Biochemist: Our target is thiamine phosphate synthase from Sphingomonadales: MRPRHPAIVPRLWLMTDERIPDLIASVRRLPRGSGIVFRHYATPLPERSRLFRRLHRIAVARGLLIVRAGADRMPGEAGTHARRGGGFITWPVHDRKEAMRAVRRGADALFVSPIHATRSHTGAPGIGGRAGRRIGQGFGVPLIALGGMNARRFHRLRASGFHGWAAIDALCGSR

The starting design is a 68-residue minibinder: MPVEIYYDDDYVAVAYGGEDLAFFSYENFERFKRKMLERYGLDEEEIRKPPSPEKLRQLKEVIDEVKK

How does it sit on the target?

Structural biologist: Every structure and effect here is computed by prediction rather than measured. The binder mainly presents its strands. Its Y11 and F23 lie against target L12, P31 and W165, and its Y6 against a target helix at A151, R152 and H155. Binder E4, D8, D9 and D10 form salt bridges with target arginines.

Biochemist: Binder Y7 grazes target H155 and R158, while Y11 rests on target L12 and P31 and hydrogen-bonds to W165. Would Y7E+Y11N make a poorer predicted binder?

Structural biologist: Yes, a far poorer one, with no reliable placement. Losing the Y11 ring may uncover a hydrophobic patch, but either mutation could be responsible.

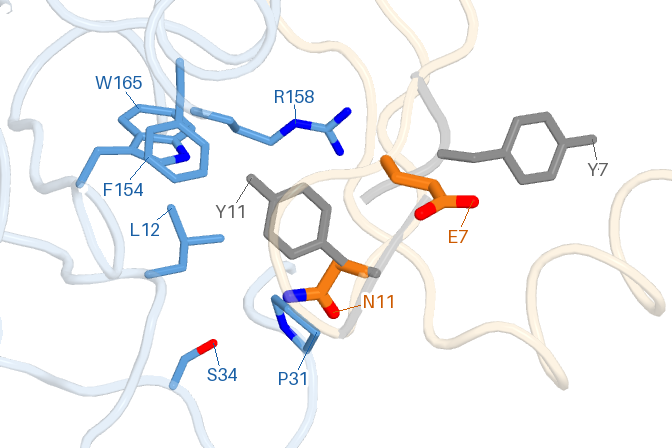
Y7E+Y11N is overlaid on the starting pose near target L12, P31, R158 and W165, with old side chains gray, new ones orange and target residues blue. The close-ups each come from a single predicted structure, whose polar contacts are dashed; the text follows the consensus of the predictions, so the two can differ.

Biochemist: Y11I+A13M replaces the same tyrosine and an alanine that brushes target A151. Is predicted binding diminished?

Structural biologist: Yes, greatly, and the pose is uncertain. Isoleucine is hydrophobic but lacks tyrosine's reach and hydroxyl, and methionine may crowd the interface.

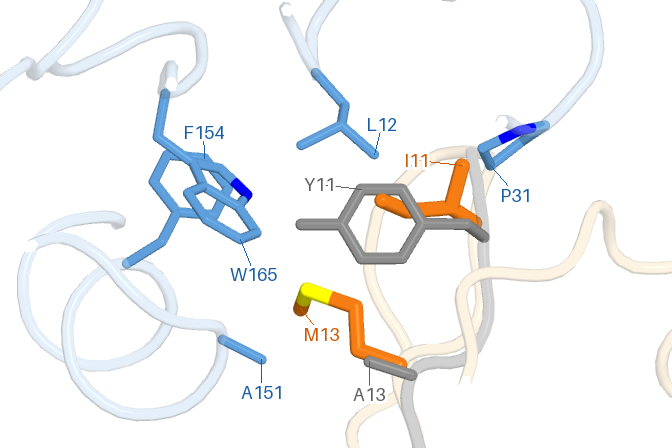
Y11I+A13M is shown with target L12, P31, A151 and W165.

Biochemist: Binder Y6 lies on target A151, R152 and H155, and E19 hydrogen-bonds to the target backbone at S174 and R175. Is Y6T+E19S predicted to bind tighter, looser or the same?

Structural biologist: Looser, with no dependable contacts to inspect. Both replacements are shorter and may fall short of their partners.

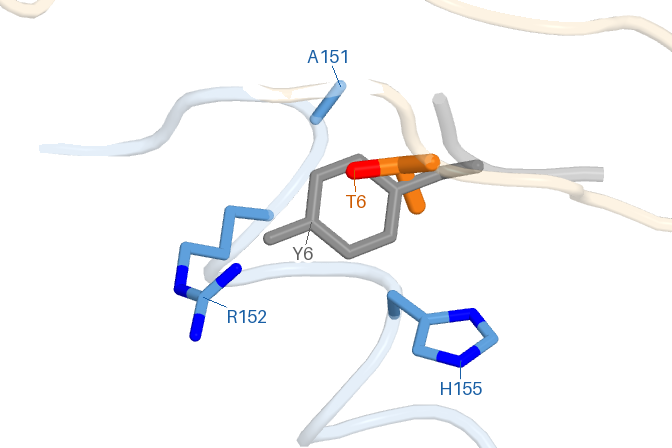
Y6T is shown with target A151, R152 and H155.

Biochemist: E19K+L21N changes that glutamate and a leucine that skims target R29. Good or bad for predicted binding?

Structural biologist: Bad. The mutant has no clear placement, but lysine could be unwelcome near target R175, and asparagine could unsettle the binder's strand.

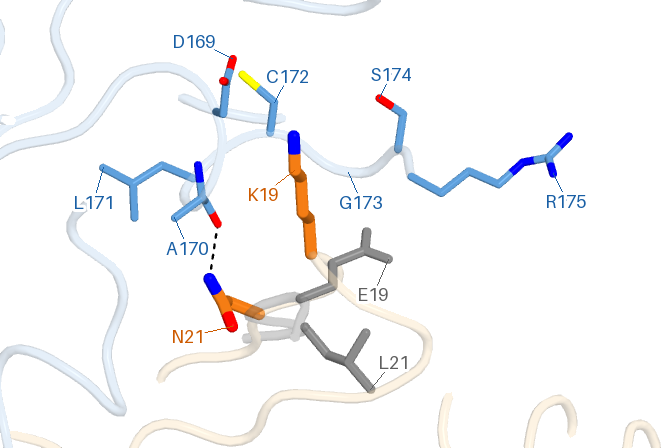
E19K+L21N appears beside the target stretch from D169 to R175.

Biochemist: Y6D+E19Q again alters the contacts with the target helix and with target S174 and R175. How does predicted affinity change?

Structural biologist: It falls sharply, leaving the pose unresolved. A negative charge near target R152 may be no substitute for a broad ring, though the glutamine could also contribute.

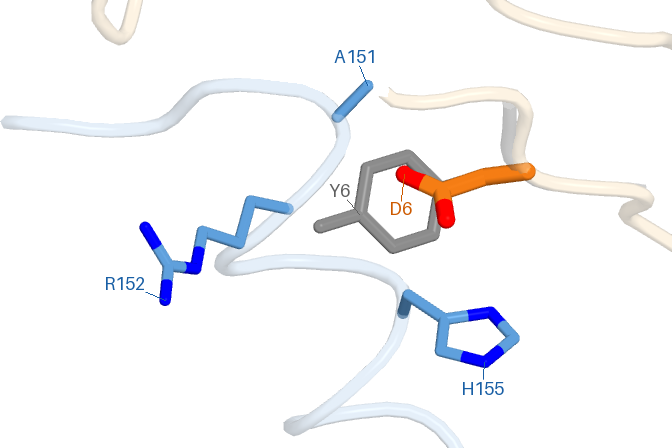
Y6D is overlaid on the starting pose beside target A151, R152 and H155.

Biochemist: Binder E4 pairs with target R152, and F23 nestles among target L12, P31, W165 and L171. Suppose E4Y+F23A were present. Would you expect a poorer binder?

Structural biologist: Yes, much poorer, and no trustworthy pose emerges. A salt bridge and a large hydrophobic side chain are removed together, so their costs can't be separated.

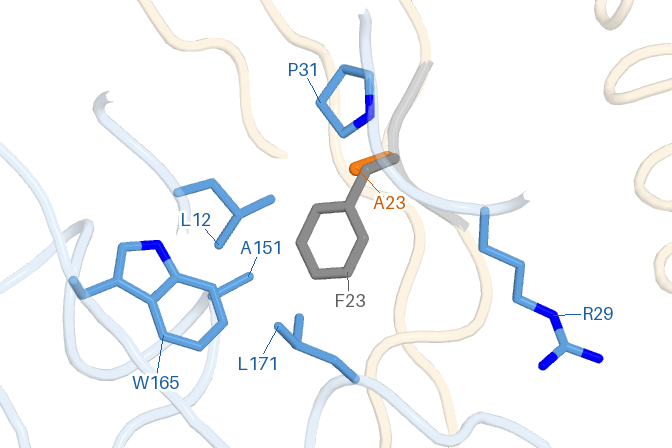
F23A is overlaid on the starting pose among target L12, P31, W165 and L171.

Biochemist: Y6Q+K68Q replaces the ring on the target helix and a terminal lysine with no lasting target contact. Is modelled binding diminished?

Structural biologist: Yes, severely, with no settled placement. I suspect the missing ring, since threonine, aspartate and glutamine there all accompany losses, although each comes with another mutation.

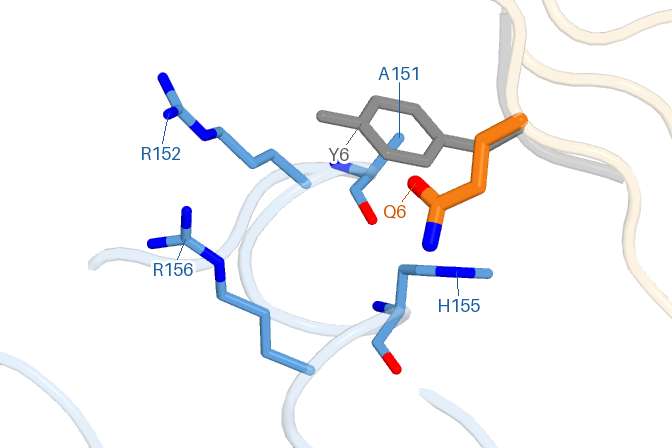
Y6Q is overlaid on the starting pose near target A151, R152 and H155.

Biochemist: E19D alone shortens the side chain that reaches the backbone of target S174 and R175. What's the predicted verdict: tighter, looser or the same?

Structural biologist: Far looser, and the pose is unreliable. The charge is unchanged, which suggests that glutamate's reach matters, or that aspartate suits the strand poorly. The starting design remains the current lead.

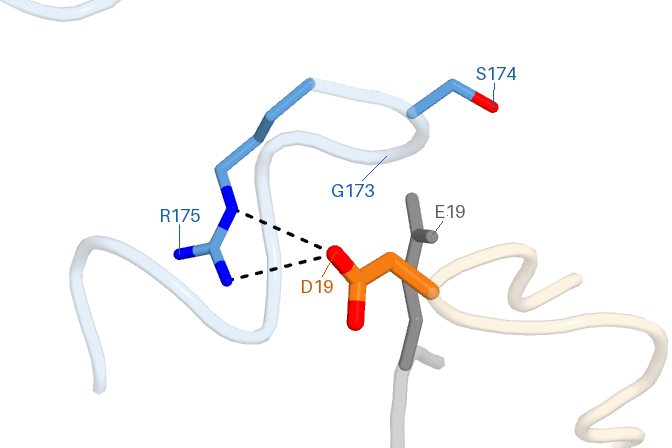
E19D is shown with target G173, S174 and R175.

Biochemist: D9, in a binder loop, leans on target R11 and forms a salt bridge with it. Is D9P good or bad for predicted binding?

Structural biologist: Good, and this mutant becomes the current lead. Proline still lies against R11 but gives up the salt bridge, so contacts don't explain the gain. Its restricted backbone may hold the loop in a suitable shape.

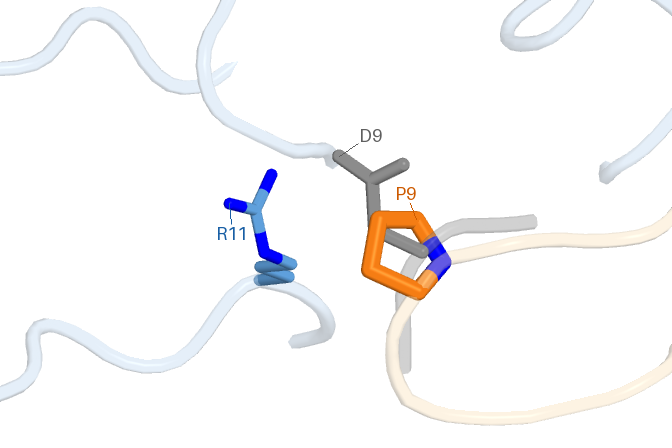
D9P is shown beside target R11.

Biochemist: In that lead, Y6 still meets target A151, R152 and H155, and K67, in the binder's third helix, rests on target R29. What does Y6F+K67L do to predicted affinity?

Structural biologist: It rises, and both mutations join the current lead. F6 keeps the same partners, so the hydroxyl seems dispensable. L67 only brushes target R28 and R29, but binder D64 gains a salt bridge with R29. Removing a positive charge near those arginines may help, though neither mutation is isolated.

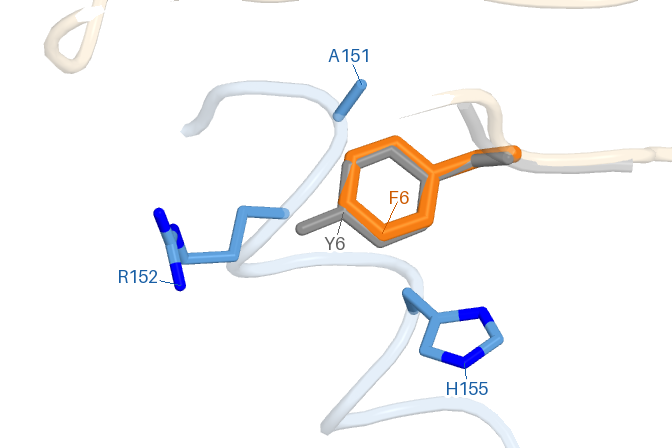
Y6F is shown against target A151, R152 and H155.

Biochemist: Binder D8 now only grazes target R11 and F154, and loop residue S25 grazes target P31. Would D8I+S25G make a poorer predicted binder?

Structural biologist: No, about as good as before, so the current lead stays. I8 settles against target F154, while G25 remains marginal. Extra hydrophobic contact here apparently offers little, unless the glycine offsets it.

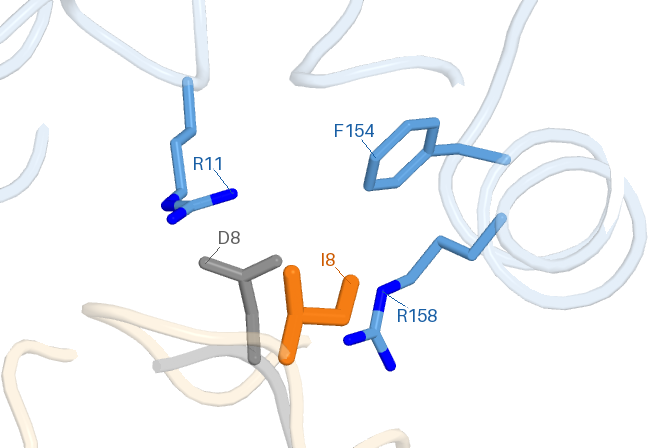
D8I is shown with target R11, F154 and R158.

Biochemist: D8N+K68Q changes that lightly engaged aspartate and the free terminal lysine. Is predicted binding diminished?

Structural biologist: No, it is enhanced, and both enter the current lead. N8 skims target F154 and R158, and Q68 makes a backbone hydrogen bond to target R62, although binder D10 stops resting on target R11. The new bond or the removal of lysine's charge may help, but N8 could share the credit.

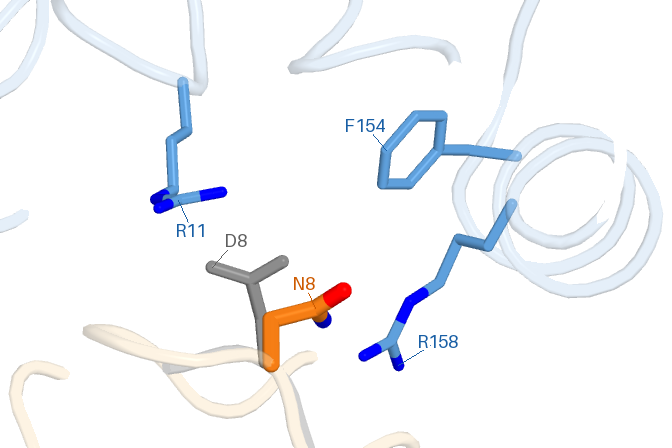
D8N is shown with target R11, F154 and R158.

Biochemist: Binder E4 pairs with target R152, and Y11 hydrogen-bonds to target W165. Is modelled binding tighter, looser or the same with E4D+Y11F?

Structural biologist: Looser. D4 keeps the salt bridge, and F11 contacts target L12, P31 and W165, but the hydrogen bond to W165 disappears, as does Q68's to target R62. The tyrosine hydroxyl probably matters, though the shorter acid may also cost something.

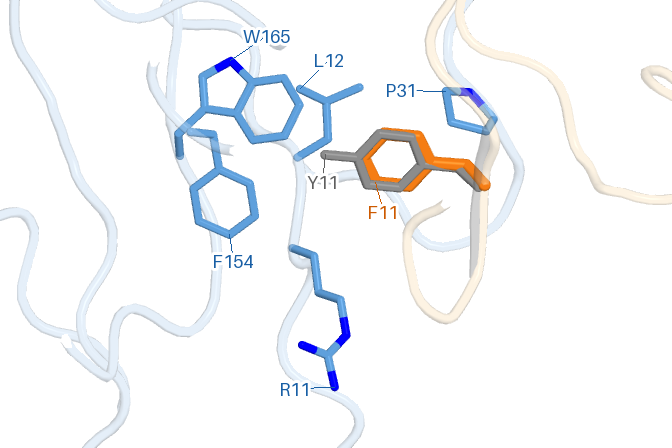
Y11F is shown with target L12, P31 and W165.

Biochemist: Binder F6 covers the target helix, while D20 touches target N150 and A151 and hydrogen-bonds to the A151 backbone. Good or bad for predicted binding: F6Q+D20H?

Structural biologist: Very bad, with no credible placement. Both mutations plausibly disturb the hold around target A151, one removing a ring and the other replacing a compact hydrogen-bond acceptor with something bulkier.

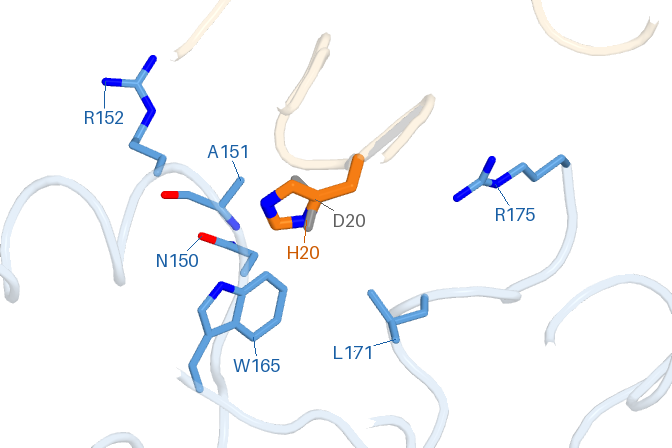
D20H is overlaid on the current lead's pose near target N150, A151 and R152.

Biochemist: In the binder's third strand, L21 now makes backbone hydrogen bonds to target R29 and R175, and F24 lightly touches target P31. How does predicted affinity respond to L21A+F24M?

Structural biologist: It falls steeply. A21 has no persistent target contact, M24 stays peripheral, and binder D20 loses its hold on target N150 and A151. Alanine has the same backbone groups, so the original side chains may help by positioning the strand.

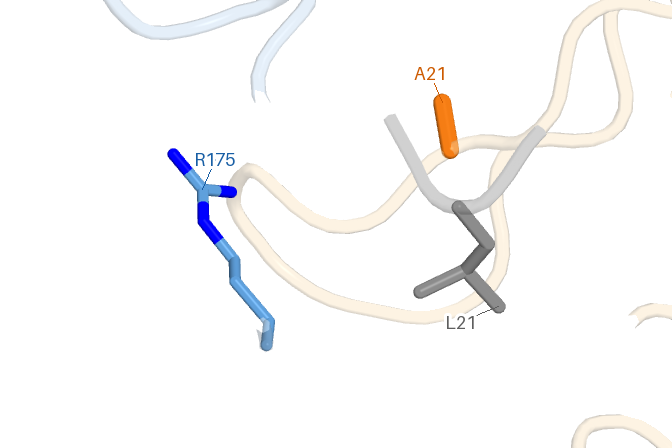
L21A is shown beside target R175.

Biochemist: Binder Q68 has that backbone hydrogen bond to target R62. Suppose Q68A were present. Would predicted binding be poorer?

Structural biologist: No, about the same, and the current lead keeps Q68. A68 merely brushes target R62, suggesting that neither the glutamine side chain nor that bond is essential.

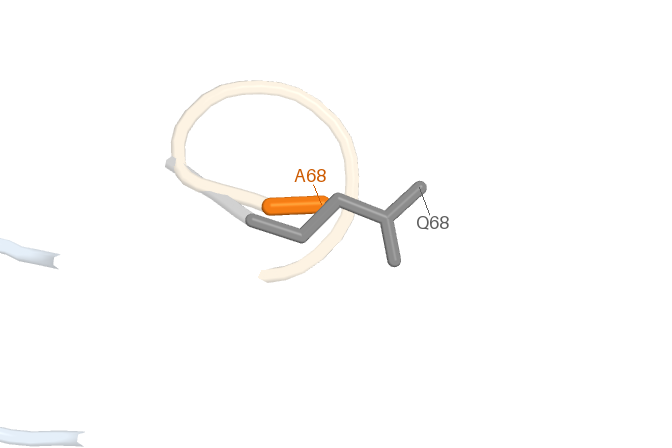
Q68A is shown with no target residue close enough to be drawn.

Biochemist: Binder F23 spans target L12, P31, W165 and L171. Is computed binding diminished in the F23V mutant?

Structural biologist: Yes, greatly. Valine still reaches target L12 and P31 but loses W165 and L171, and Q68's bond to target R62 also goes. This mutation stands alone, so it argues that the position needs enough bulk to span the patch.

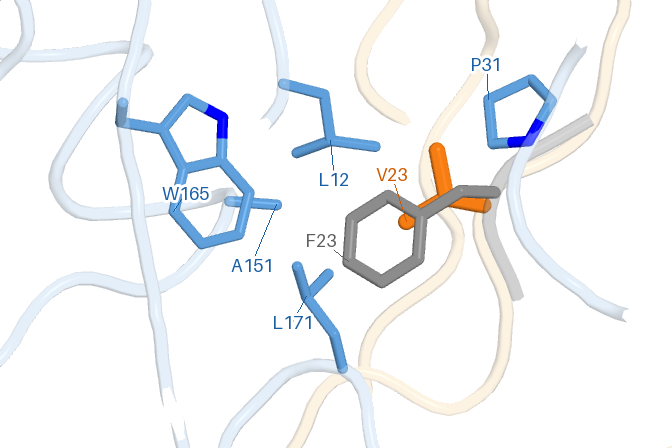
F23V is shown among target L12, P31, W165 and L171.

Biochemist: Binder P9 rests on target R11, while loop residue S52 has no regular target contact. Your predicted verdict on P9K+S52N: tighter, looser or the same?

Structural biologist: Looser. K9 still touches target R11 but brings a like charge close to it, and N52 remains unengaged. Repulsion and a more flexible loop are likely causes, though an indirect effect of S52N isn't excluded.

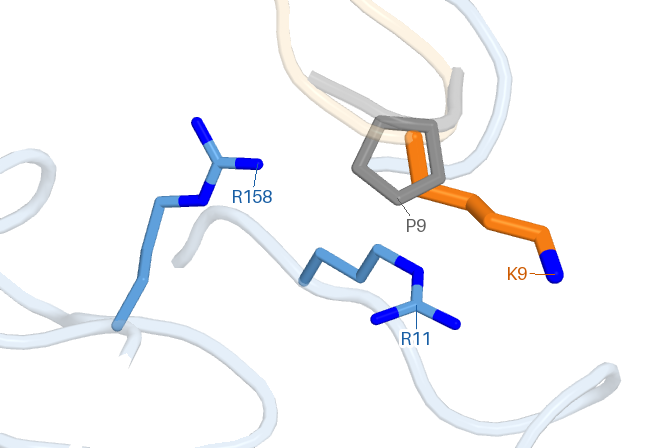
P9K is shown with target R11 and R158.

Biochemist: Which design comes out best overall?

Structural biologist: The one carrying Y6F+D8N+D9P+K67L+K68Q, which has a confidently modelled interface and is predicted to bind far better than the start: MPVEIFYNPDYVAVAYGGEDLAFFSYENFERFKRKMLERYGLDEEEIRKPPSPEKLRQLKEVIDEVLQ

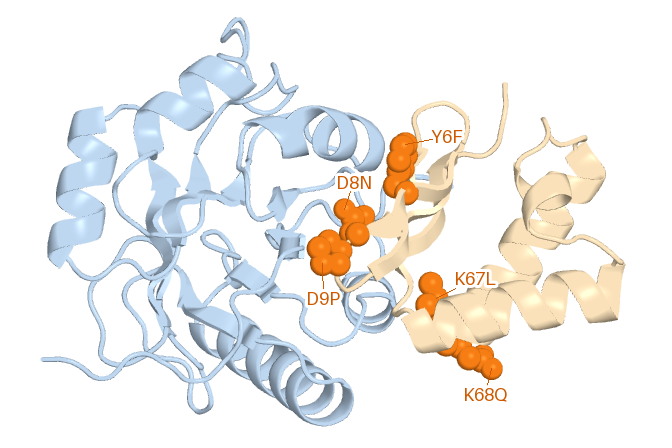
The whole final complex shows the target in pale blue and the binder in pale orange, with side chains that differ from the start as orange spheres.

Biochemist: So what does this target want from a binder?

Structural biologist: The predictions favor aromatic side chains on the binder's strands. F23 spans target L12, P31, W165 and L171, Y11 shares that patch and hydrogen-bonds to W165, and F6 covers target A151, R152 and H155. The evidence is cleanest for F23, since the others change only in paired mutations.

Around those rings, the favored design places acids where they have partners: E4 with target R152, D64 with target R29, and D20 with the target backbone at A151. It also keeps E19 and L21 in the third strand. Yet not every target arginine needs an opposing charge, because proline at binder position 9 outperforms aspartate beside R11. Uncharged residues at binder positions 8, 67 and 68 also fit well.

The predictions argue against shrinking the rings or swapping them for polar side chains, against shortening E19 and, more tentatively, against trimming L21 or placing lysine beside the target's arginines.